Side-chain swaps in an antibody Fv against ribosomal protein bS6

The target is small ribosomal subunit protein bS6 from a Spirochaetota bacterium: MNKYELIVILRPSDKLESLKEKVREILKKNQVVIESDDPWGIRSLAYTIDRANDGYYEYFIAQINPTAVSNIIAEFRLQPDILRYLFVKLPTLSKTA

The starting Fv, heavy chain (HC) and light chain (LC): VH: EVQLVESGGGLVQPGGSLRLSCAASGFDLSDSSMNWVRQAPGKGLEWVSYISDSGKKIYYADSVKGRFTISRDNAKNSLYLQMNSLRAEDTAVYYCARGLEYEGEGSDDYTLDYWGQGTLVTVSS VL: DIVMTQSPLSLPVTPGEPASISCRSSQSLVDSDGFSLLDWYLQKPGQSPQLLIYLGEFRASGVPDRFSGSGSGTDFTLKISRVEAEDVGVYYCMQSINPPTFGQGTRLEIK

Backbone model:
Amino acid sequence: MNKYELIVILRPSDKLESLKEKVREILKKNQVVIESDDPWGIRSLAYTIDRANDGYYEYFIAQINPTAVSNIIAEFRLQPDILRYLFVKLPTLSKTA
Amino acid sequence: EVQLVESGGGLVQPGGSLRLSCAASGFDLSDSSMNWVRQAPGKGLEWVSYISDSGKKIYYADSVKGRFTISRDNAKNSLYLQMNSLRAEDTAVYYCARGLEYEGEGSDDYTLDYWGQGTLVTVSS
Amino acid sequence: DIVMTQSPLSLPVTPGEPASISCRSSQSLVDSDGFSLLDWYLQKPGQSPQLLIYLGEFRASGVPDRFSGSGSGTDFTLKISRVEAEDVGVYYCMQSINPPTFGQGTRLEIK
């Protein structure tokens, strides 16, 4: 298990709530332990993605098995309304200080 | 608190050698790729070298290739830069910097989320 | 190597007013996942550089929300919505395709 920041950008449509549920189902299926879930909401994209100028941003801090990350990405790619996703590995914090 | 502390800089003649050290605290160095970046006095930033978290990928700027060697010692939580055949144009403040690790195809992690305070290397005859 | 060109090179700003810094790359910085491999750094006087924005848009930890990044491909912009005295320094863009290269820097000054 490694600690990750996970940023998911979803197409803002009338299917948004079901898409949020799908994201959580994929995470749960891969035994992800969500430590925090911070919906940043609808924001202008830094650039147009698949004809969208806005995206719904959701920010997670989660424990994820590194071997599961590729499967989560593969499942996200099957969802055309998941516009982007970013996994940032957080380094193990030392308590020596 | 994350800290990166460089040491080993100083005055050296052309053709000489120096070994720079970067001591990390507040995080495990083995979790991150590491970089050296330099800045000549009054000038901009220049990337020098990269080493992956495992140590299996190592890259150098063309300007230092064959003369500089990056290495890491994860047991000592330290990064090193061995600099040989030094030239006047190597005069700079040298920073070690931690790579931000993100998952993606086809990219190495050159985003530098934390930088040390730097150590000055002066190459002068 | 990819050439990074910043403009302006010197940017005098009145405190409280917005600032905008442009960065252009000699080739596209879009990776296979659709992110732009473009970072922004600030070097305050007498300090080492610090990360402000990564992948063209994401603020680094502890960076105030008055900083934002936009653009894709070859044209990128860093914006400061209201400049504060502590924002003085040199701003660098950097592309993170091997070998990484920096722009020449933009010096932001209070006038």

The site centres on the target's strand from R84 to K89 and the tail beyond it. HC CDR3 runs along that strand, HC CDR1 meets tail residues P91, T92 and S94, and the LC reaches L86, I7, R77 and the A46/Y47 loop. Residues marked HC or LC are the antibody's, numbered sequentially along each chain, and unmarked ones are the target's.

All structures and binding changes here are computed, with nothing measured at the bench. Each mutant is built on and compared with the template, meaning the best design so far.

The binder with HC D31E and HC G104I is predicted to outbind the starting design and becomes the template. HC E31 keeps the aspartate's hydrogen bonds to T92, while its packing shifts from P91 to T92. HC I104 packs on L86, where glycine made no steady contact. Covering an exposed leucine plausibly helps, though either swap could be responsible.

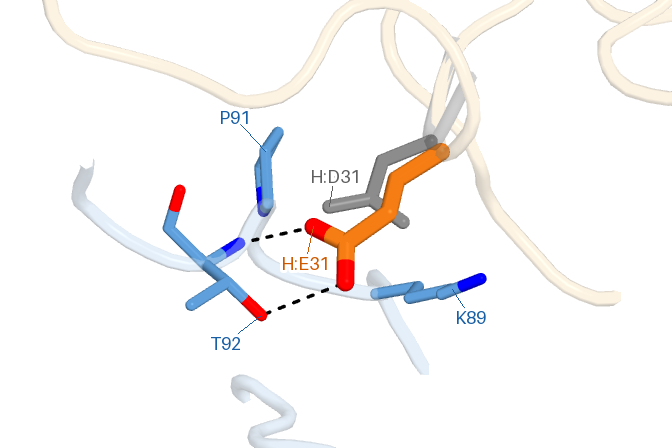
HC D31E near K89, P91 and T92, with the old side chain gray, the new one orange and the target's residues blue. Each close-up shows one of several predicted models, with close polar atoms joined by dashes; the text follows the consensus of the predictions, so the two can differ.

The mutant with HC D28E, HC Y102I, HC E105A and LC L55F is predicted to bind less avidly than the template. HC Y102 spans L86 and V88, but isoleucine reaches only L86, and alanine forfeits the HC E105 salt bridge with R77. Those losses seem to outweigh new packing by LC Y54 on L86. HC 28 stays marginal, and LC 55 still rests on L86.

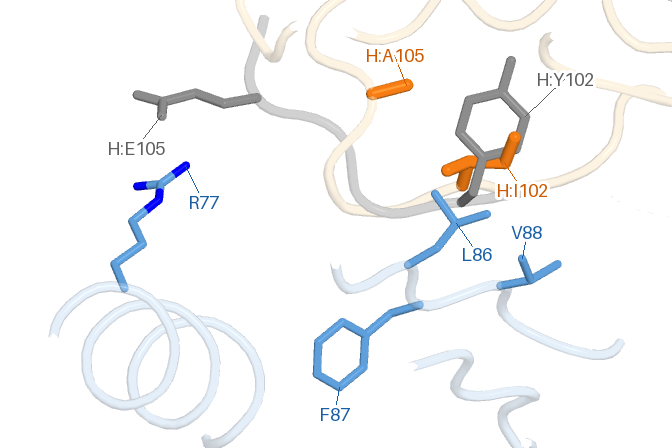
HC Y102I and HC E105A with R77, L86, F87 and V88.

With HC F27Y, HC E31L, HC I104Y and LC F35W, predicted binding deteriorates sharply. No reliable complex emerges, so the new contacts are unknown. Leucine cannot make side-chain hydrogen bonds to T92, and larger rings at HC 104 and LC 35 might crowd L86, but both explanations are guesses.

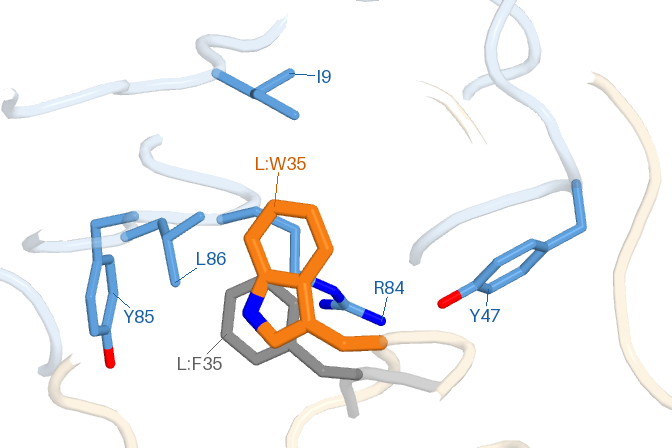
LC F35W with I9, Y47, R84, Y85 and L86.

The predicted affinity of the mutant with HC S32V, HC S33G, HC S54D and LC D31I comes out ahead, and all four swaps go into the template. Valine at HC 32 packs on P91, which the serine did not steadily touch, and HC E103 gains packing on Y4. The other three positions make no steady contact before or after. A small hydrophobe against proline is the obvious candidate, though indirect effects remain possible.

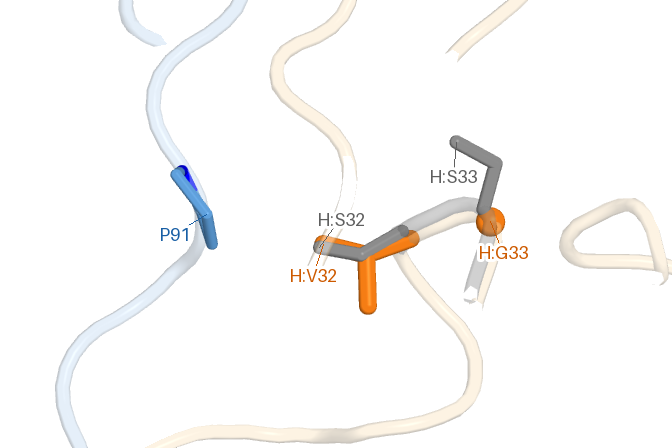
HC S32V and HC S33G beside P91.

For LC E57D with LC F58Y, affinity is estimated to be lower than the template's. Aspartate still packs on A46 but loses the hydrogen bond to Y57, presumably because it is one methylene shorter. Tyrosine keeps the ring's contacts with I7 and L86, with no sign of a partner for its hydroxyl.

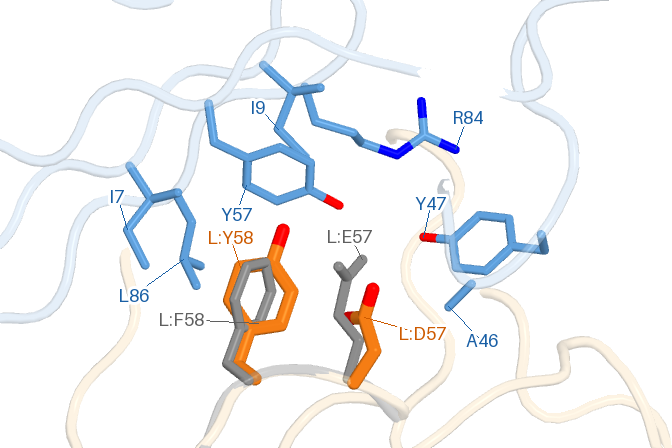
LC F58Y and LC E57D with I7, A46, Y47, Y57 and L86.

Introduce HC E103D and LC D33E and you get a predicted decline in binding. The shorter HC D103 keeps V69 and its backbone hydrogen bond with F87, but stops packing on Y4 and F87. The longer LC E33 only grazes R77 and R84, where aspartate made a salt bridge and a backbone hydrogen bond, respectively. Both swaps conserve charge, so reach and geometry seem to matter.

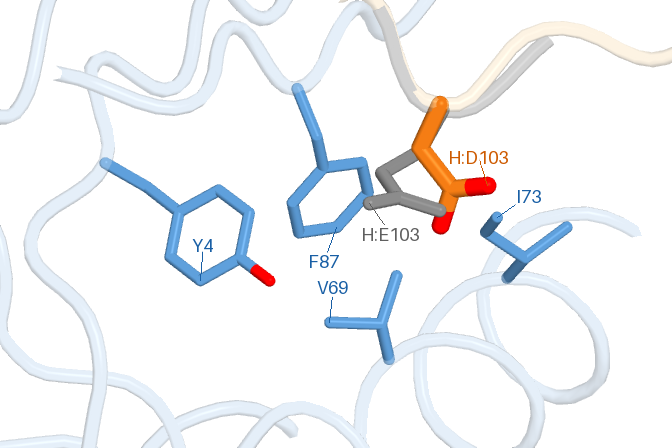
HC E103D with Y4, V69, I73 and F87.

The binder with HC L100G and HC Y102T is expected to underperform the template badly. In the template, HC L100 packs on V88, and HC Y102 covers both L86 and V88. The mutant has no trustworthy bound model, but shrinking both would plausibly strip hydrophobic cover from the strand, and glycine may loosen the loop.

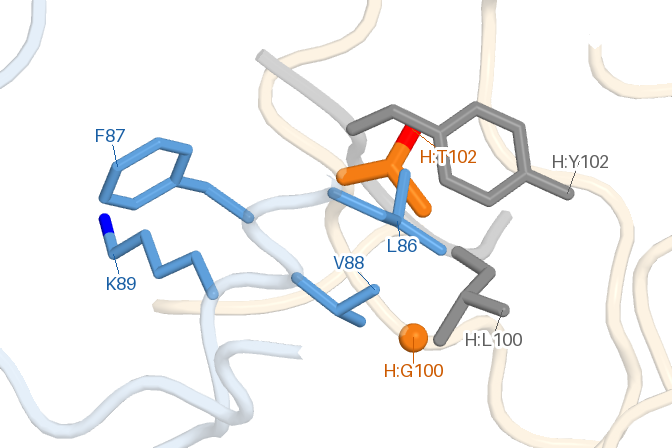
HC Y102T and HC L100G with L86, F87, V88 and K89.

The HC D28S, HC L29F mutant is predicted to bind more avidly than the template, and replaces it. Where aspartate only brushed T92, serine packs on it and forms a backbone-to-backbone hydrogen bond. HC 29 has no steady contact either way, so any effect there is presumably on loop shape. HC F27 gains a backbone hydrogen bond to S94 and HC E103 a hydrogen bond to Y4, although HC L100 leaves V88.

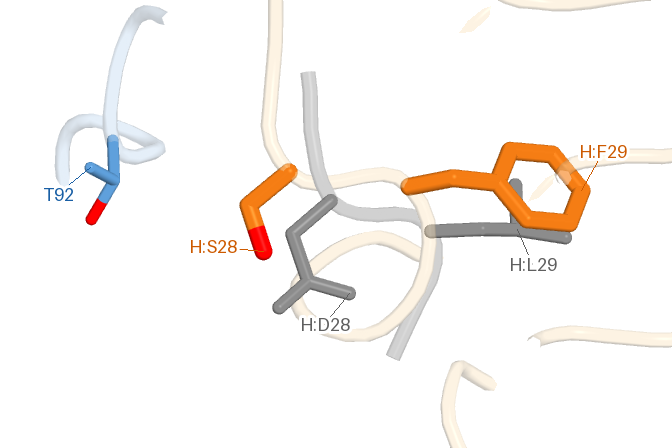
HC D28S and HC L29F near T92.

For HC F27W with LC F58I, computed binding weakens a great deal. The tryptophan keeps the backbone bond to S94 and adds packing on P91, and HC L100 returns to V88. However, isoleucine at LC 58 touches only I7, whereas phenylalanine bridged I7 and L86. HC E103 also loses its hydrogen bond to Y4, and LC S70 comes off A46. The lost ring may matter, but the tryptophan could share the blame.

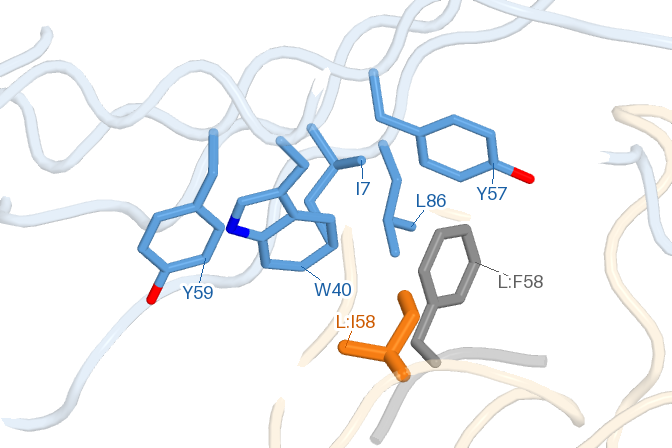
LC F58I with I7, W40, Y57, Y59 and L86.

Set against the template, the modelled affinity of LC F35L with LC L55T comes out behind. LC F35 lies across R84, Y85 and L86, while leucine keeps only L86. Threonine at LC 55 hardly reaches L86, on which the leucine packed. New contacts from LC D33 to Y85 and LC F58 to Y57 apparently cannot make up for the thinner hydrophobic cover.

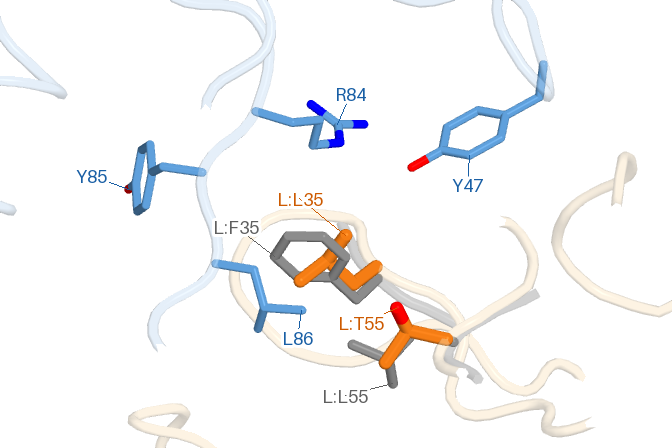
LC F35L and LC L55T with Y47, R84, Y85 and L86.

With HC E103W and LC D33G, affinity is estimated to be far below the template's. The binding mode is too uncertain to read contacts from. Glycine cannot keep the salt bridge with R77, and tryptophan may be too bulky for the glutamate's place among Y4, V69 and F87.

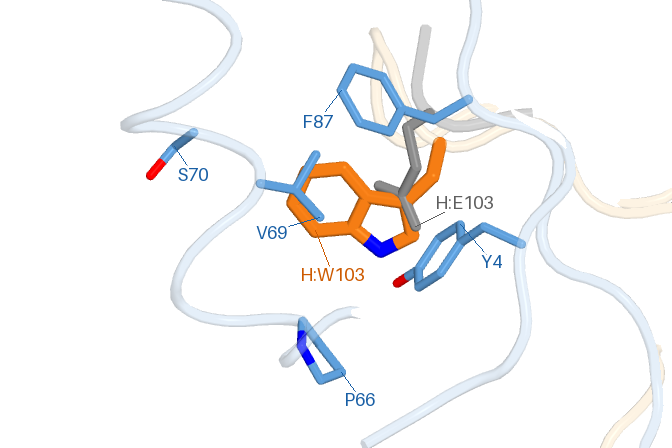
HC E103W with Y4, P66, V69, S70 and F87.

Put in HC V32L and LC L55V and the result is a predicted drop in binding. Leucine at HC 32 packs on P91 just as valine did. Valine at LC 55 loses steady contact with L86, echoing the threonine, which suggests that short, beta-branched side chains cannot reach it. The hydrogen bond from HC E103 to Y4 also goes.

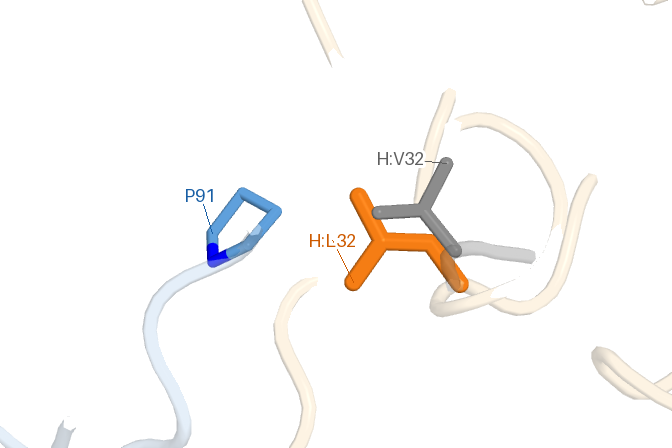
HC V32L beside P91.

The binder with HC G26L, HC E31R, LC D33N and LC F58I is predicted to fall far short of the template. It settles into no dependable position on the target, so no single cause can be picked out. The swaps alter a glycine whose backbone bonds with S94, reverse the charge beside T92, neutralise the partner of R77, and remove the ring over I7 and L86.

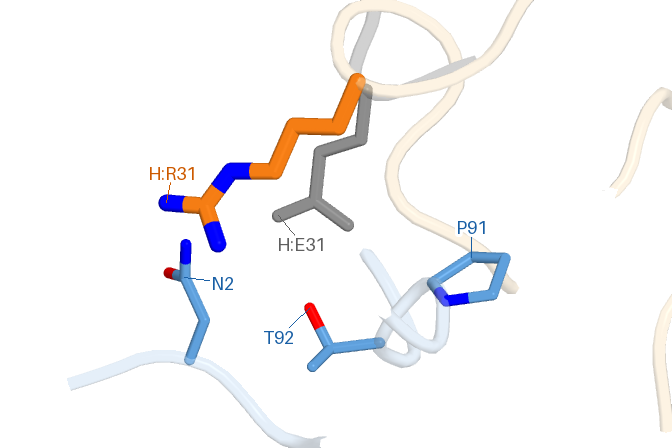
HC E31R with N2, P91 and T92.

The mutant with HC E31D, LC V30L, LC D33E and LC F35Y is expected to bind much less avidly than the template. HC D31 leaves T92 for a salt bridge with K89, and the backbone bonds from HC G26 and HC F27 to S94 disappear. LC E33 again misses the salt bridge with R77. LC Y35 keeps R84 and hydrogen bonds to the Y85 backbone, but no longer packs on Y85 or L86. LC 30 stays out of contact, and HC L100 regains V88. The gains seem poor compensation for loosening both tail and strand.

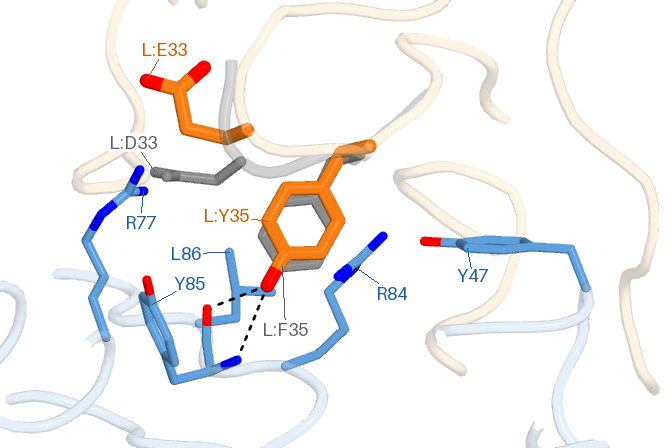
LC F35Y and LC D33E with Y47, R77, R84, Y85 and L86.

For HC F27W, HC E103Y, LC D33R and LC G34D, modelled binding deteriorates severely. HC Y103 keeps V69 and the backbone bond with F87, but loses Y4 and the packing on F87. LC R33 replaces a salt bridge with a likely repulsive brush against R77, and HC E101 loses its salt bridge with K89. Against that, HC W27 adds P91, LC D34 adds a backbone bond to R84, and HC L100 touches V88, apparently to little avail.

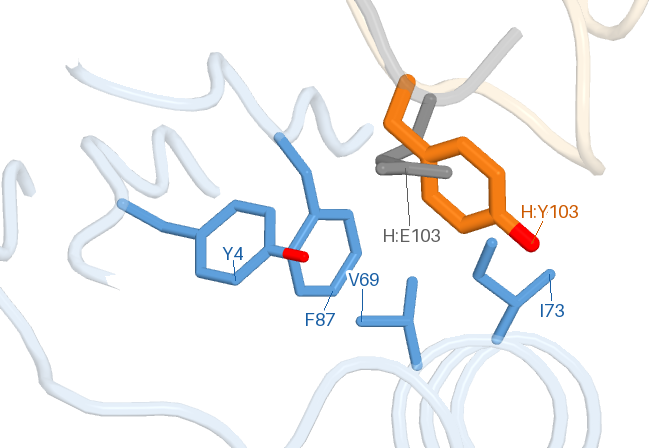
HC E103Y with Y4, V69, I73 and F87.

The predicted affinity of HC F27W with HC R98Q comes out far behind the template's. The tryptophan merely skims P91 through S94, without the backbone bond to S94, and HC 98 only grazes P91 before and after. HC L100 regains V88, but the bonds from HC G26 to S94, HC E101 to K89 and HC E103 to Y4 all go. Such scattered losses suggest that the HC loops have shifted.

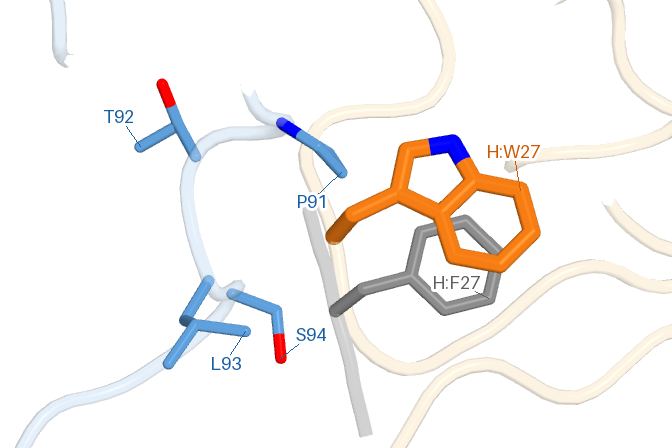
HC F27W with P91, T92, L93 and S94.

The best design overall carries HC D28S, L29F, D31E, S32V, S33G, S54D and G104I, plus LC D31I. Its interface is modelled with confidence, and it is predicted to bind far better than the starting Fv.

Its sequence: VH: EVQLVESGGGLVQPGGSLRLSCAASGFSFSEVGMNWVRQAPGKGLEWVSYISDDGKKIYYADSVKGRFTISRDNAKNSLYLQMNSLRAEDTAVYYCARGLEYEIEGSDDYTLDYWGQGTLVTVSS VL: DIVMTQSPLSLPVTPGEPASISCRSSQSLVISDGFSLLDWYLQKPGQSPQLLIYLGEFRASGVPDRFSGSGSGTDFTLKISRVEAEDVGVYYCMQSINPPTFGQGTRLEIK

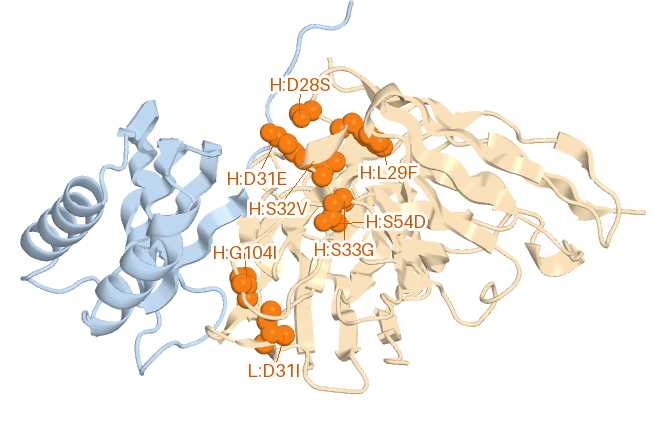
The whole final complex, with the target pale blue, the binder pale orange and side chains that differ from the start as orange spheres.

Every mutant combines swaps, so preferences at single positions are inferences. The predictions favor broad hydrophobic cover around L86, from tyrosine at HC 102, isoleucine at HC 104, leucine at LC 55 and phenylalanines at LC 35 and 58. They favor acids of a particular length: aspartate at LC 33 for R77, and glutamate at HC 31 for T92, HC 103 for Y4 and LC 57 for Y57. Backbone bonds from HC E101 and HC E103 hold K89 and F87. Along the tail, they favor glycine, phenylalanine and serine at HC 26 to 28 for backbone bonding to S94 and T92, with valine at HC 32 against P91.

The changes to avoid, going by the same predictions, are trimming the hydrophobes around L86 and V88, resizing or replacing the acids at LC 33 and HC 103, and putting a larger ring at HC 27. Even an exchange of aspartate and glutamate deserves caution on this surface.